Client: Which surface of the target, a DUF4358 domain-containing protein from Eubacteriales, does this 64-residue minibinder cover?

Target sequence: MKKTLTAAALLAALLMAGCSGNGTSGSGDSSSATSSDSSAAATAESTATAKEKAEKLLADVEFAGEMVEVTGENMELRLGFTADGLTDYVAYTCGSGAFPDEFGVFVAESQTKANEVKTALESRIETQKSTYQDYTPEEMYKFDDCFVKLNGTTVYYAITADNTKAEEILK

Starting binder: GPAADRPYTPRQQADFERLKRFIEKNLPDPGEQEDLIRQAREKIPENSPEFVQYVVQKAKERAQ

Predicted starting complex, target first:
């Protein structure tokens, strides 16, 4: 727990292009002759994993405090559903309970699991609104355009200072 | 046993003080404060942000 507070070190690693290792560098041509495939960074973005999306969001949006990654072991306690039935996922919540900043992407194996995740996150957002309206009302603007969205069997959600940008990154 | 030990950063210490003030305001009775904290410790690690969120929500419920 306390050792995961250094999500900032994770952000630094994200800025290293090689660390993204998203596996789309093979755009079907000879890489040696294709340094002009420097637009491969854009192609790499189009095949981003849940974790790569989270890393970009952490880099592009300012968060109120240290963001702490949710693990498969603590997902149920923190978010209200288990990692069972997810093929890919990432989520972060703020390490300080004073701030509602959080987000995640969850790729489910089935529509049933995806619907479970969406419902749990909608319930969570309602609880978080109730908590922070009285605890830190100055943070409530982060809920104005917050979202939980389902695309196929992928669910993504965010409560941030810039939910428009968060949605563009996580979708 | 960790009552006097505050290993947290100044921001984390401020967060603890904020939570304490919130609980005292919403549940003035020390017995209710202690009962709530005991319940929360049984469910959630005290050093997690979920602990704060749980305690805030339960304090509001009990105050109503």
């Amino acid at each position: 727990m306390k050792k995961t507070l250094t999500a900032a070190a994770l952000l630094a690693a994200l800025l290293m292009a090689g660390c993204s290792g998203n596996g789309t560098s093979g755009s079907g041509d000879s890489s040696s002759a294709t340094s002009s495939d420097s637009s491969a960074a854009a192609t790499a973005e189009s095949t981003a994993t849940a974790k790569e999306k989270a890393e970009k969001l952490l880099a592009d949006v300012e968060f109120a405090g240290e963001m702490v990654e949710v693990t498969g072991e603590n997902m149920e306690l923190r978010l209200g559903f288990t990692a069972d039935g997810l093929t890919d996922y990432v989520a972060y919540t703020c390490g300080s309970g004073a701030f509602p900043d959080e987000f995640g992407v969850f790729v489910a194996e089935s529509q049933t699991k995806a619907n479970e995740v969406k419902t749990a996150l909608e319930s969570r957002i309602e609880t978080q609104k109730s908590t922070y309206q009285d605890y830190t009302p100055e943070e409530m603007y982060k809920f104005d355009d917050c979202f939980v969205k389902l695309n196929g069997t992928t669910v993504y959600y965010a409560i941030t200072a810039d939910n428009t940008k968060a949605e563009e990154i996580l979708k | 046993g960790p009552a006097a030990d505050r290993p947290y950063t100044p921001r984390q210490q401020a967060d603890f003080e904020r939570l304490k003030r919130f609980i005292e305001k919403n549940l003035p009775d020390p017995g209710e404060q202690e009962d709530l904290i005991r319940q929360a410790r049984e469910k959630i690690p005290e050093n997690s942000p979920e602990f704060v969120q749980y305690v805030v929500q339960k304090a509001k419920e009990r105050a109503q």

Consultant: Its first and third helices cover a helical stretch of the target around Thr131, Asp134 and Tyr135, the loop holding Ser96 and Gly97, and Arg78. All structures and binding effects here come from prediction, not laboratory measurement. Each round modifies the template, meaning the best design so far.

Client: What happens with arginine in place of Glu50 and alanine in place of Val56?

Consultant: Predicted affinity decreases sharply, and no reliable pose emerges. Glu50 forms a salt bridge with target Arg78, which arginine would probably repel. Alanine also shortens a side chain resting on target Thr131 and Tyr135. Either mutation could be responsible.

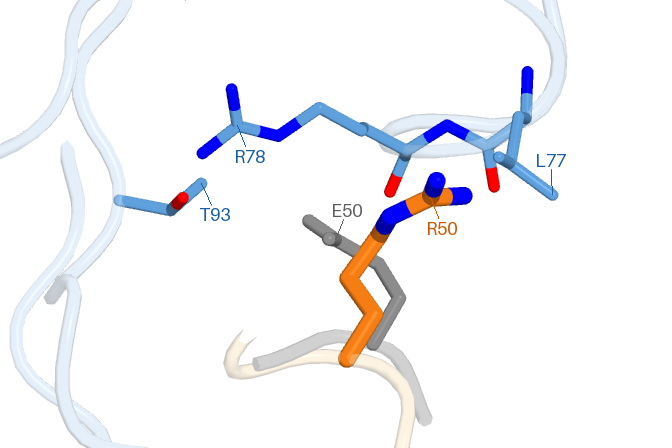
Arginine in place of Glu50, overlaid on the template's pose near target Arg78, with the old side chain gray, the new orange and target residues blue. In every panel, a dashed line is a polar contact in that particular model; only those that persist from model to model count as bonds in the text.

Client: And histidine in place of Phe22, lysine in place of Glu50 and isoleucine in place of Gln57?

Consultant: These are expected to reduce affinity greatly, leaving the pose uncertain. Lysine again brings positive charge toward target Arg78. Histidine is more polar than the phenylalanine lying against target Asp134 and Tyr135, and isoleucine cannot make Gln57's hydrogen bonds to target Ser130 and Thr131.

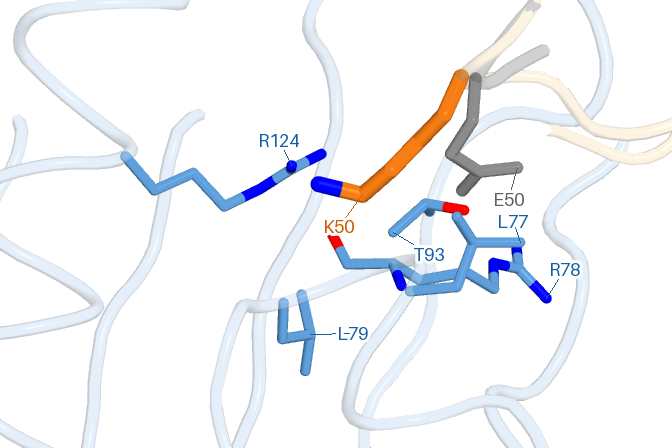
Lysine in place of Glu50, overlaid on the template's pose near target Arg78 and Arg124.

Client: What about arginine in place of Leu19, with histidine in place of both Phe22 and Lys43?

Consultant: Predicted affinity falls steeply, with no dependable pose. Leu19 and Phe22 both nestle against target Tyr135, so polar replacements may spoil its hydrophobic surroundings. Lys43 makes no lasting target contact.

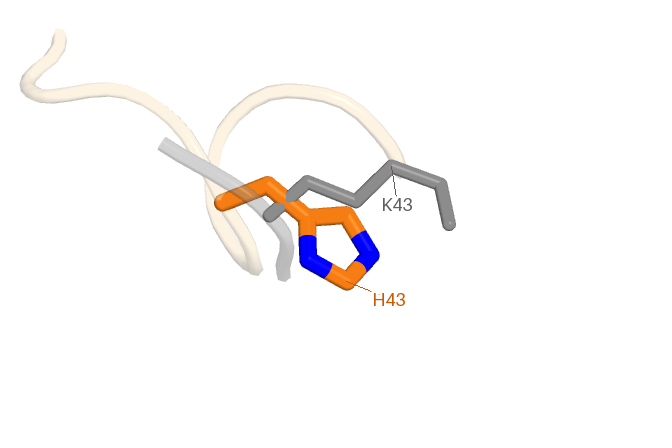
Histidine in place of Lys43, overlaid on the template's pose, with no target residue near enough to draw.

Client: Glycine in place of Asp15, arginine in place of Lys43 and methionine in place of Gln53?

Consultant: A large decrease in affinity is predicted, and the binder cannot be placed confidently. Glycine removes Asp15's hydrogen bond to target Ser96 and may loosen the helix. Gln53 only grazes target Arg124, Gln128, Thr131 and Tyr132, though methionine may suit that polar patch poorly.

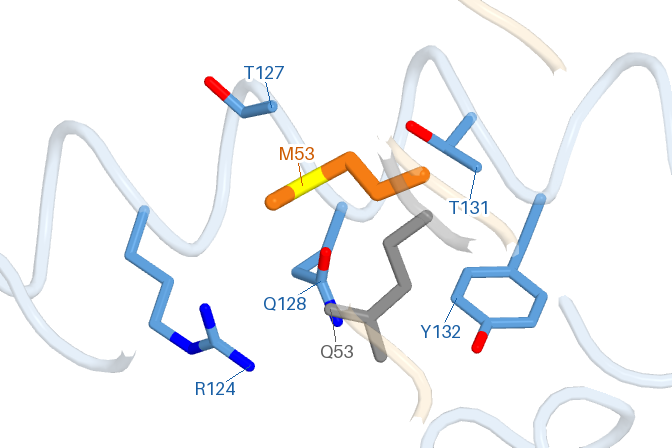
Methionine in place of Gln53, beside target Gln128, Thr131 and Tyr132.

Client: How about tyrosine in place of Arg18, phenylalanine in place of Glu50 and methionine in place of Val52?

Consultant: The combination is expected to reduce affinity substantially, without a clear pose. It removes the salt bridges from Arg18 to target Glu138 and from Glu50 to target Arg78. Methionine may also crowd the spot where Val52 meets target Gly97 and Tyr135.

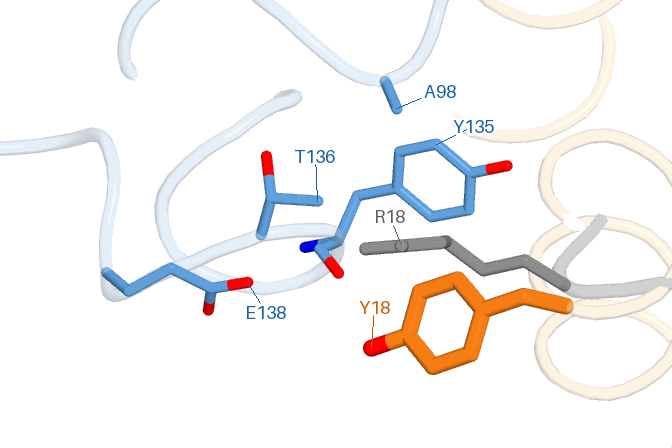
Tyrosine in place of Arg18, overlaid on the template's pose near target Tyr135, Thr136 and Glu138.

Client: Tyrosine in place of both Phe22 and Lys60?

Consultant: Predicted affinity decreases, and the pose is unresolved. Lys60 hydrogen-bonds to target Ser130 and pairs with Asp134, a charge interaction tyrosine cannot supply. The added hydroxyl at binder position 22 might contribute too.

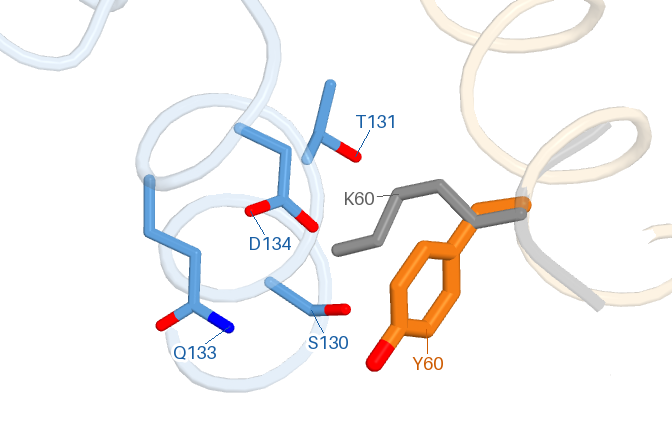
Tyrosine in place of Lys60, overlaid on the template's pose near target Ser130 and Asp134.

Client: What does lysine in place of Leu19 do alone?

Consultant: It is expected to reduce affinity drastically, with no trustworthy pose. Leu19 touches target Tyr135 and hydrogen-bonds to it through its own backbone. Lysine retains that backbone, so the likely problem is a charge where a hydrophobic side chain fits.

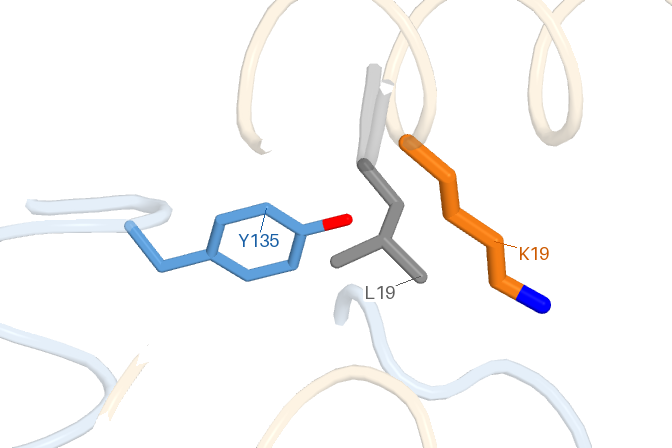
Lysine in place of Leu19, overlaid on the template's pose beside target Tyr135.

Client: And glutamate in place of Arg11?

Consultant: Predicted affinity is essentially unchanged, so the template stays. Arg11 merely brushes target Ala64, and although the pose shifts, glutamate finds no consistent partner. That suggests a tolerant position at the rim.

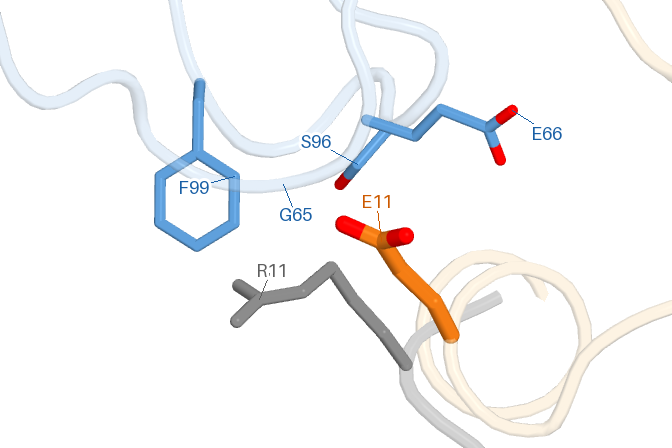
Glutamate in place of Arg11 near target Glu66 and Ser96, with the old binder overlaid on the new pose.

Client: Arginine in place of Gln57?

Consultant: This is expected to enhance affinity, and it becomes the template. The pose shifts, and glutamine's hydrogen bonds to target Ser130 and Thr131 give way to arginine lying against Thr127. The longer side chain may simply reach further along the target's helix.

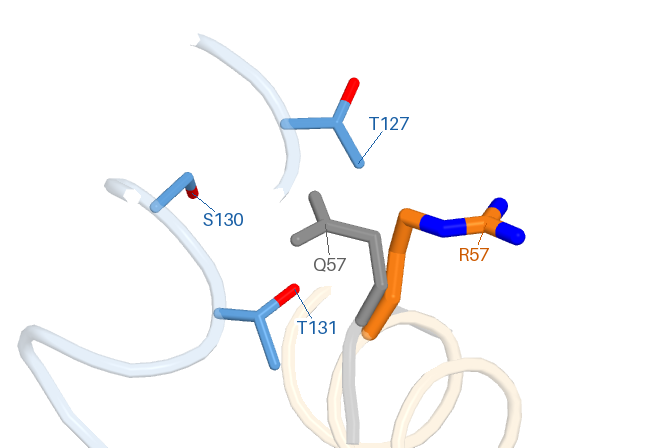
Arginine in place of Gln57, beside target Thr127, Ser130 and Thr131.

Client: What of phenylalanine in place of Asp15, methionine in place of Arg18 and tyrosine in place of Glu50?

Consultant: Predicted affinity drops heavily, and no convincing pose remains. The replacements cannot reproduce Asp15's hydrogen bond to target Ser96, Arg18's bonds to target Glu138 and the Tyr135 backbone, or Glu50's pairing with target Arg78. Hydrophobic bulk seems a poor substitute, though the individual costs are unknown.

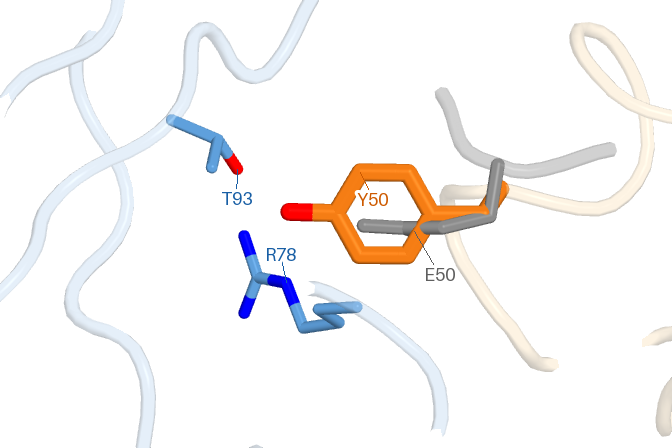
Tyrosine in place of Glu50, overlaid on the template's pose near target Arg78 and Thr93.

Client: Glutamate in place of Arg11 again, now with leucine in place of Asn26?

Consultant: Predicted affinity increases, and both mutations join the template. In a shifted pose, Glu11 rests on target Ser96, despite the like charge of nearby target Glu66, which Arg11 only skims. Asp15 gains a hydrogen bond to the target's Gly97 backbone, while Arg18 loses its bond to the Tyr135 backbone. Position 26 has no stable target contact before or after. Glutamate alone is neutral on the earlier template, so neither mutation can take sole credit.

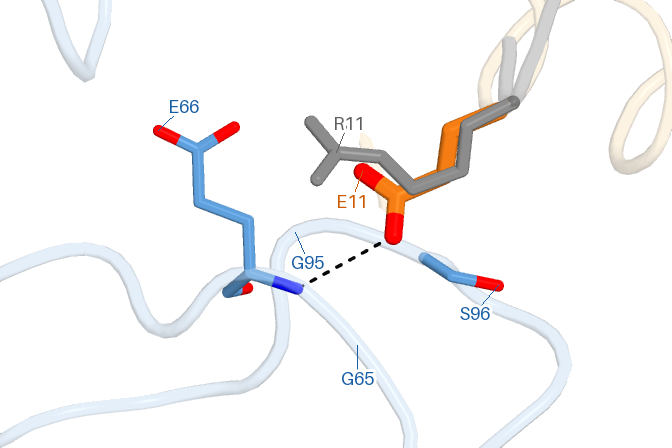
Glutamate in place of Arg11 near target Glu66, Gly95 and Ser96, with the old binder overlaid on the new pose.

Client: Aspartate in place of Asn47 and asparagine in place of Lys60?

Consultant: These are expected to reduce affinity severely. The pose moves, and although Asn60 touches and hydrogen-bonds to target Asp134, the salt bridge and the bonds to target Ser130 disappear. Lost charge and reach are plausible causes, but an indirect effect from position 47, in a binder loop without steady target contact, remains possible.

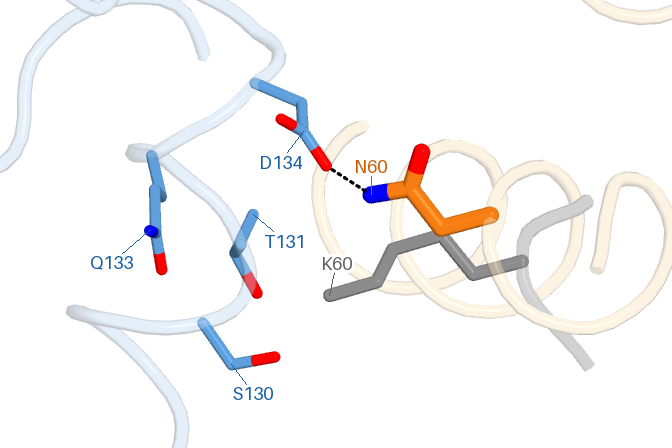
Asparagine in place of Lys60, beside target Ser130 and Asp134.

Client: How do glutamate in place of Asp15, histidine in place of Leu19 and tyrosine in place of Pro49 fare?

Consultant: Predicted affinity decreases greatly, and the placement is unreliable. Glutamate may overshoot Asp15's bonds to target Ser96 and Gly97. Histidine adds polarity beside target Tyr135, and tyrosine may be too large where Pro49 meets target Gly95 and Ser96.

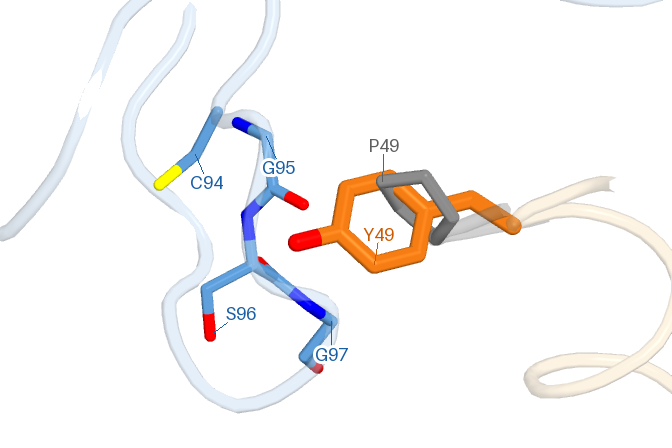
Tyrosine in place of Pro49, overlaid on the template's pose near target Gly95 and Ser96.

Client: Asparagine in place of Gln12 and tryptophan in place of Val56?

Consultant: Affinity is expected to fall a long way, with no settled pose. Gln12 has no regular target partner, so suspicion falls on tryptophan crowding target Thr131 and Tyr135. The earlier alanine variant also fares badly, suggesting a valine-sized space, though neither mutation appears alone.

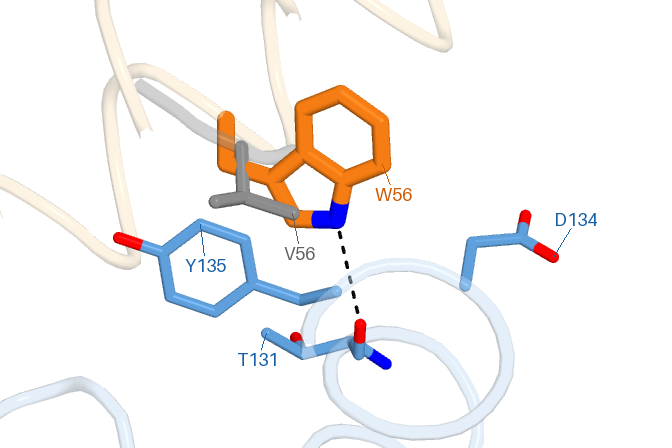
Tryptophan in place of Val56, beside target Thr131, Asp134 and Tyr135.

Client: What about just arginine in place of Lys60?

Consultant: Predicted affinity decreases. Arginine keeps the hydrogen bonds to target Ser130 and the salt bridge to Asp134, but loses the close packing against Asp134. The pose shifts, bringing binder Gln53 against target Thr131. Shape apparently matters here as well as charge.

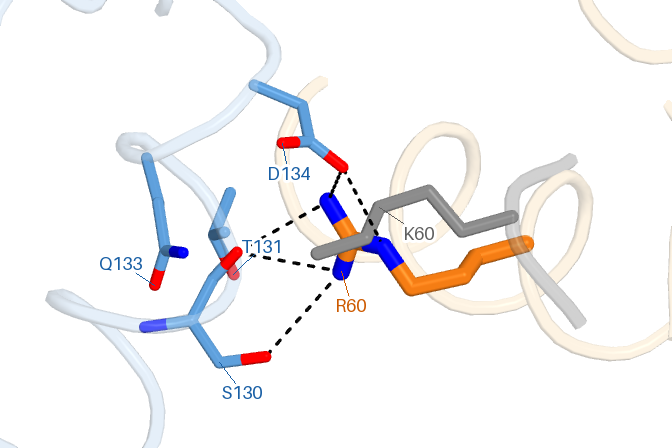
Arginine in place of Lys60, beside target Ser130 and Asp134.

Client: Aspartate in place of Gln53?

Consultant: That is expected to reduce affinity sharply, leaving the pose in doubt. In this template Gln53 hydrogen-bonds to target Tyr132. Aspartate may be too short to reach it, and its charge would be costly to bury.

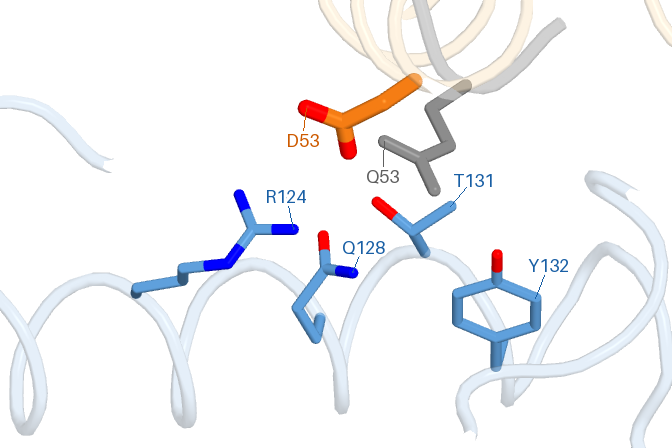
Aspartate in place of Gln53, beside target Gln128, Thr131 and Tyr132.

Client: Leucine in place of Ile37, glycine in place of Ala40 and glutamine in place of Lys58?

Consultant: Predicted affinity increases, and all three enter the template. None of these positions contacts the target consistently, before or after. The pose shifts and binder Leu19 loses its packing against target Tyr135, so the contacts do not explain the gain.

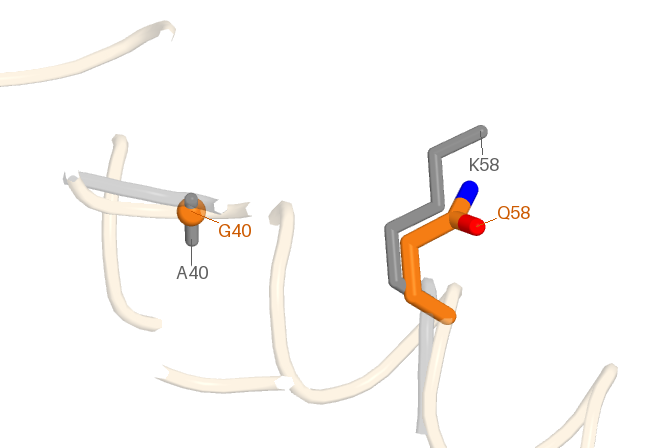
Glutamine in place of Lys58 and glycine in place of Ala40, with no target residue near enough to draw.

Client: And alanine in place of Glu11, valine in place of Arg18 and asparagine in place of Arg57?

Consultant: Together they are expected to reduce affinity greatly, with no credible pose. Each shortens a contacting side chain: Glu11 lies on target Ser96, Arg18 on target Tyr135 and Thr136, and Arg57 on target Thr127, now with a hydrogen bond to Thr131. Lost reach is a reasonable explanation.

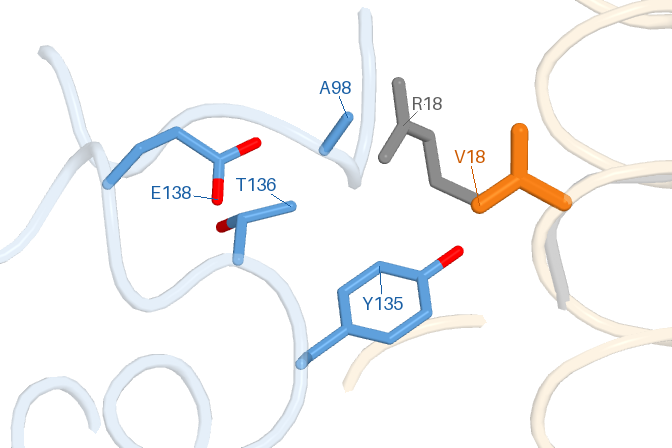
Valine in place of Arg18, overlaid on the template's pose near target Tyr135, Thr136 and Glu138.

Client: Which design is best overall?

Consultant: The template carrying Glu11, Leu26, Leu37, Gly40, Arg57 and Gln58. Its modelled interface is confident, and its predicted affinity is far above the starting design's.

Final binder: GPAADRPYTPEQQADFERLKRFIEKLLPDPGEQEDLLRQGREKIPENSPEFVQYVVRQAKERAQ

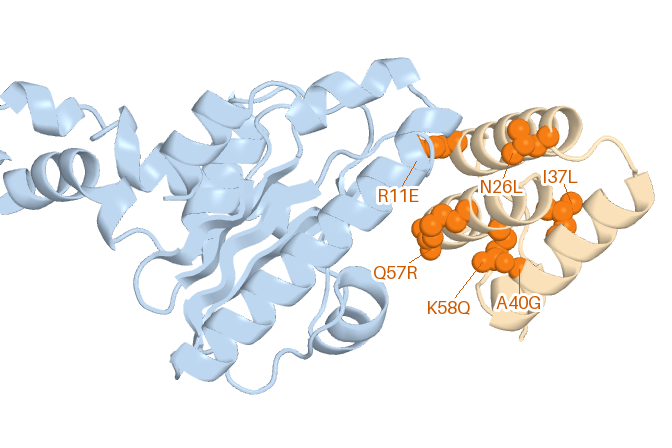
The final complex, with the target pale blue, the binder pale orange and side chains that differ from the start as orange spheres.

Client: So what does this target want from a binder?

Consultant: The predictions favor hydrophobic side chains around target Tyr135, namely Leu19, Phe22 and compact valines at 52 and 56, with Arg18 alongside. Around them, they favor Asp15 and Pro49 against the target's Gly95 to Gly97 loop, Glu50 opposite target Arg78, Gln53 reaching target Tyr132, Arg57 along target Thr127 and Thr131, and Lys60 between target Ser130 and Asp134.

Single mutations give the firmest guidance: prefer arginine to glutamine at binder position 57, and avoid lysine at 19, aspartate at 53 and arginine at 60. More tentatively, since the evidence comes from combined mutations, the predictions disfavor positive charge at 50, bulky side chains at 49, 52 and 56, and trading the polar contacts for hydrophobic ones.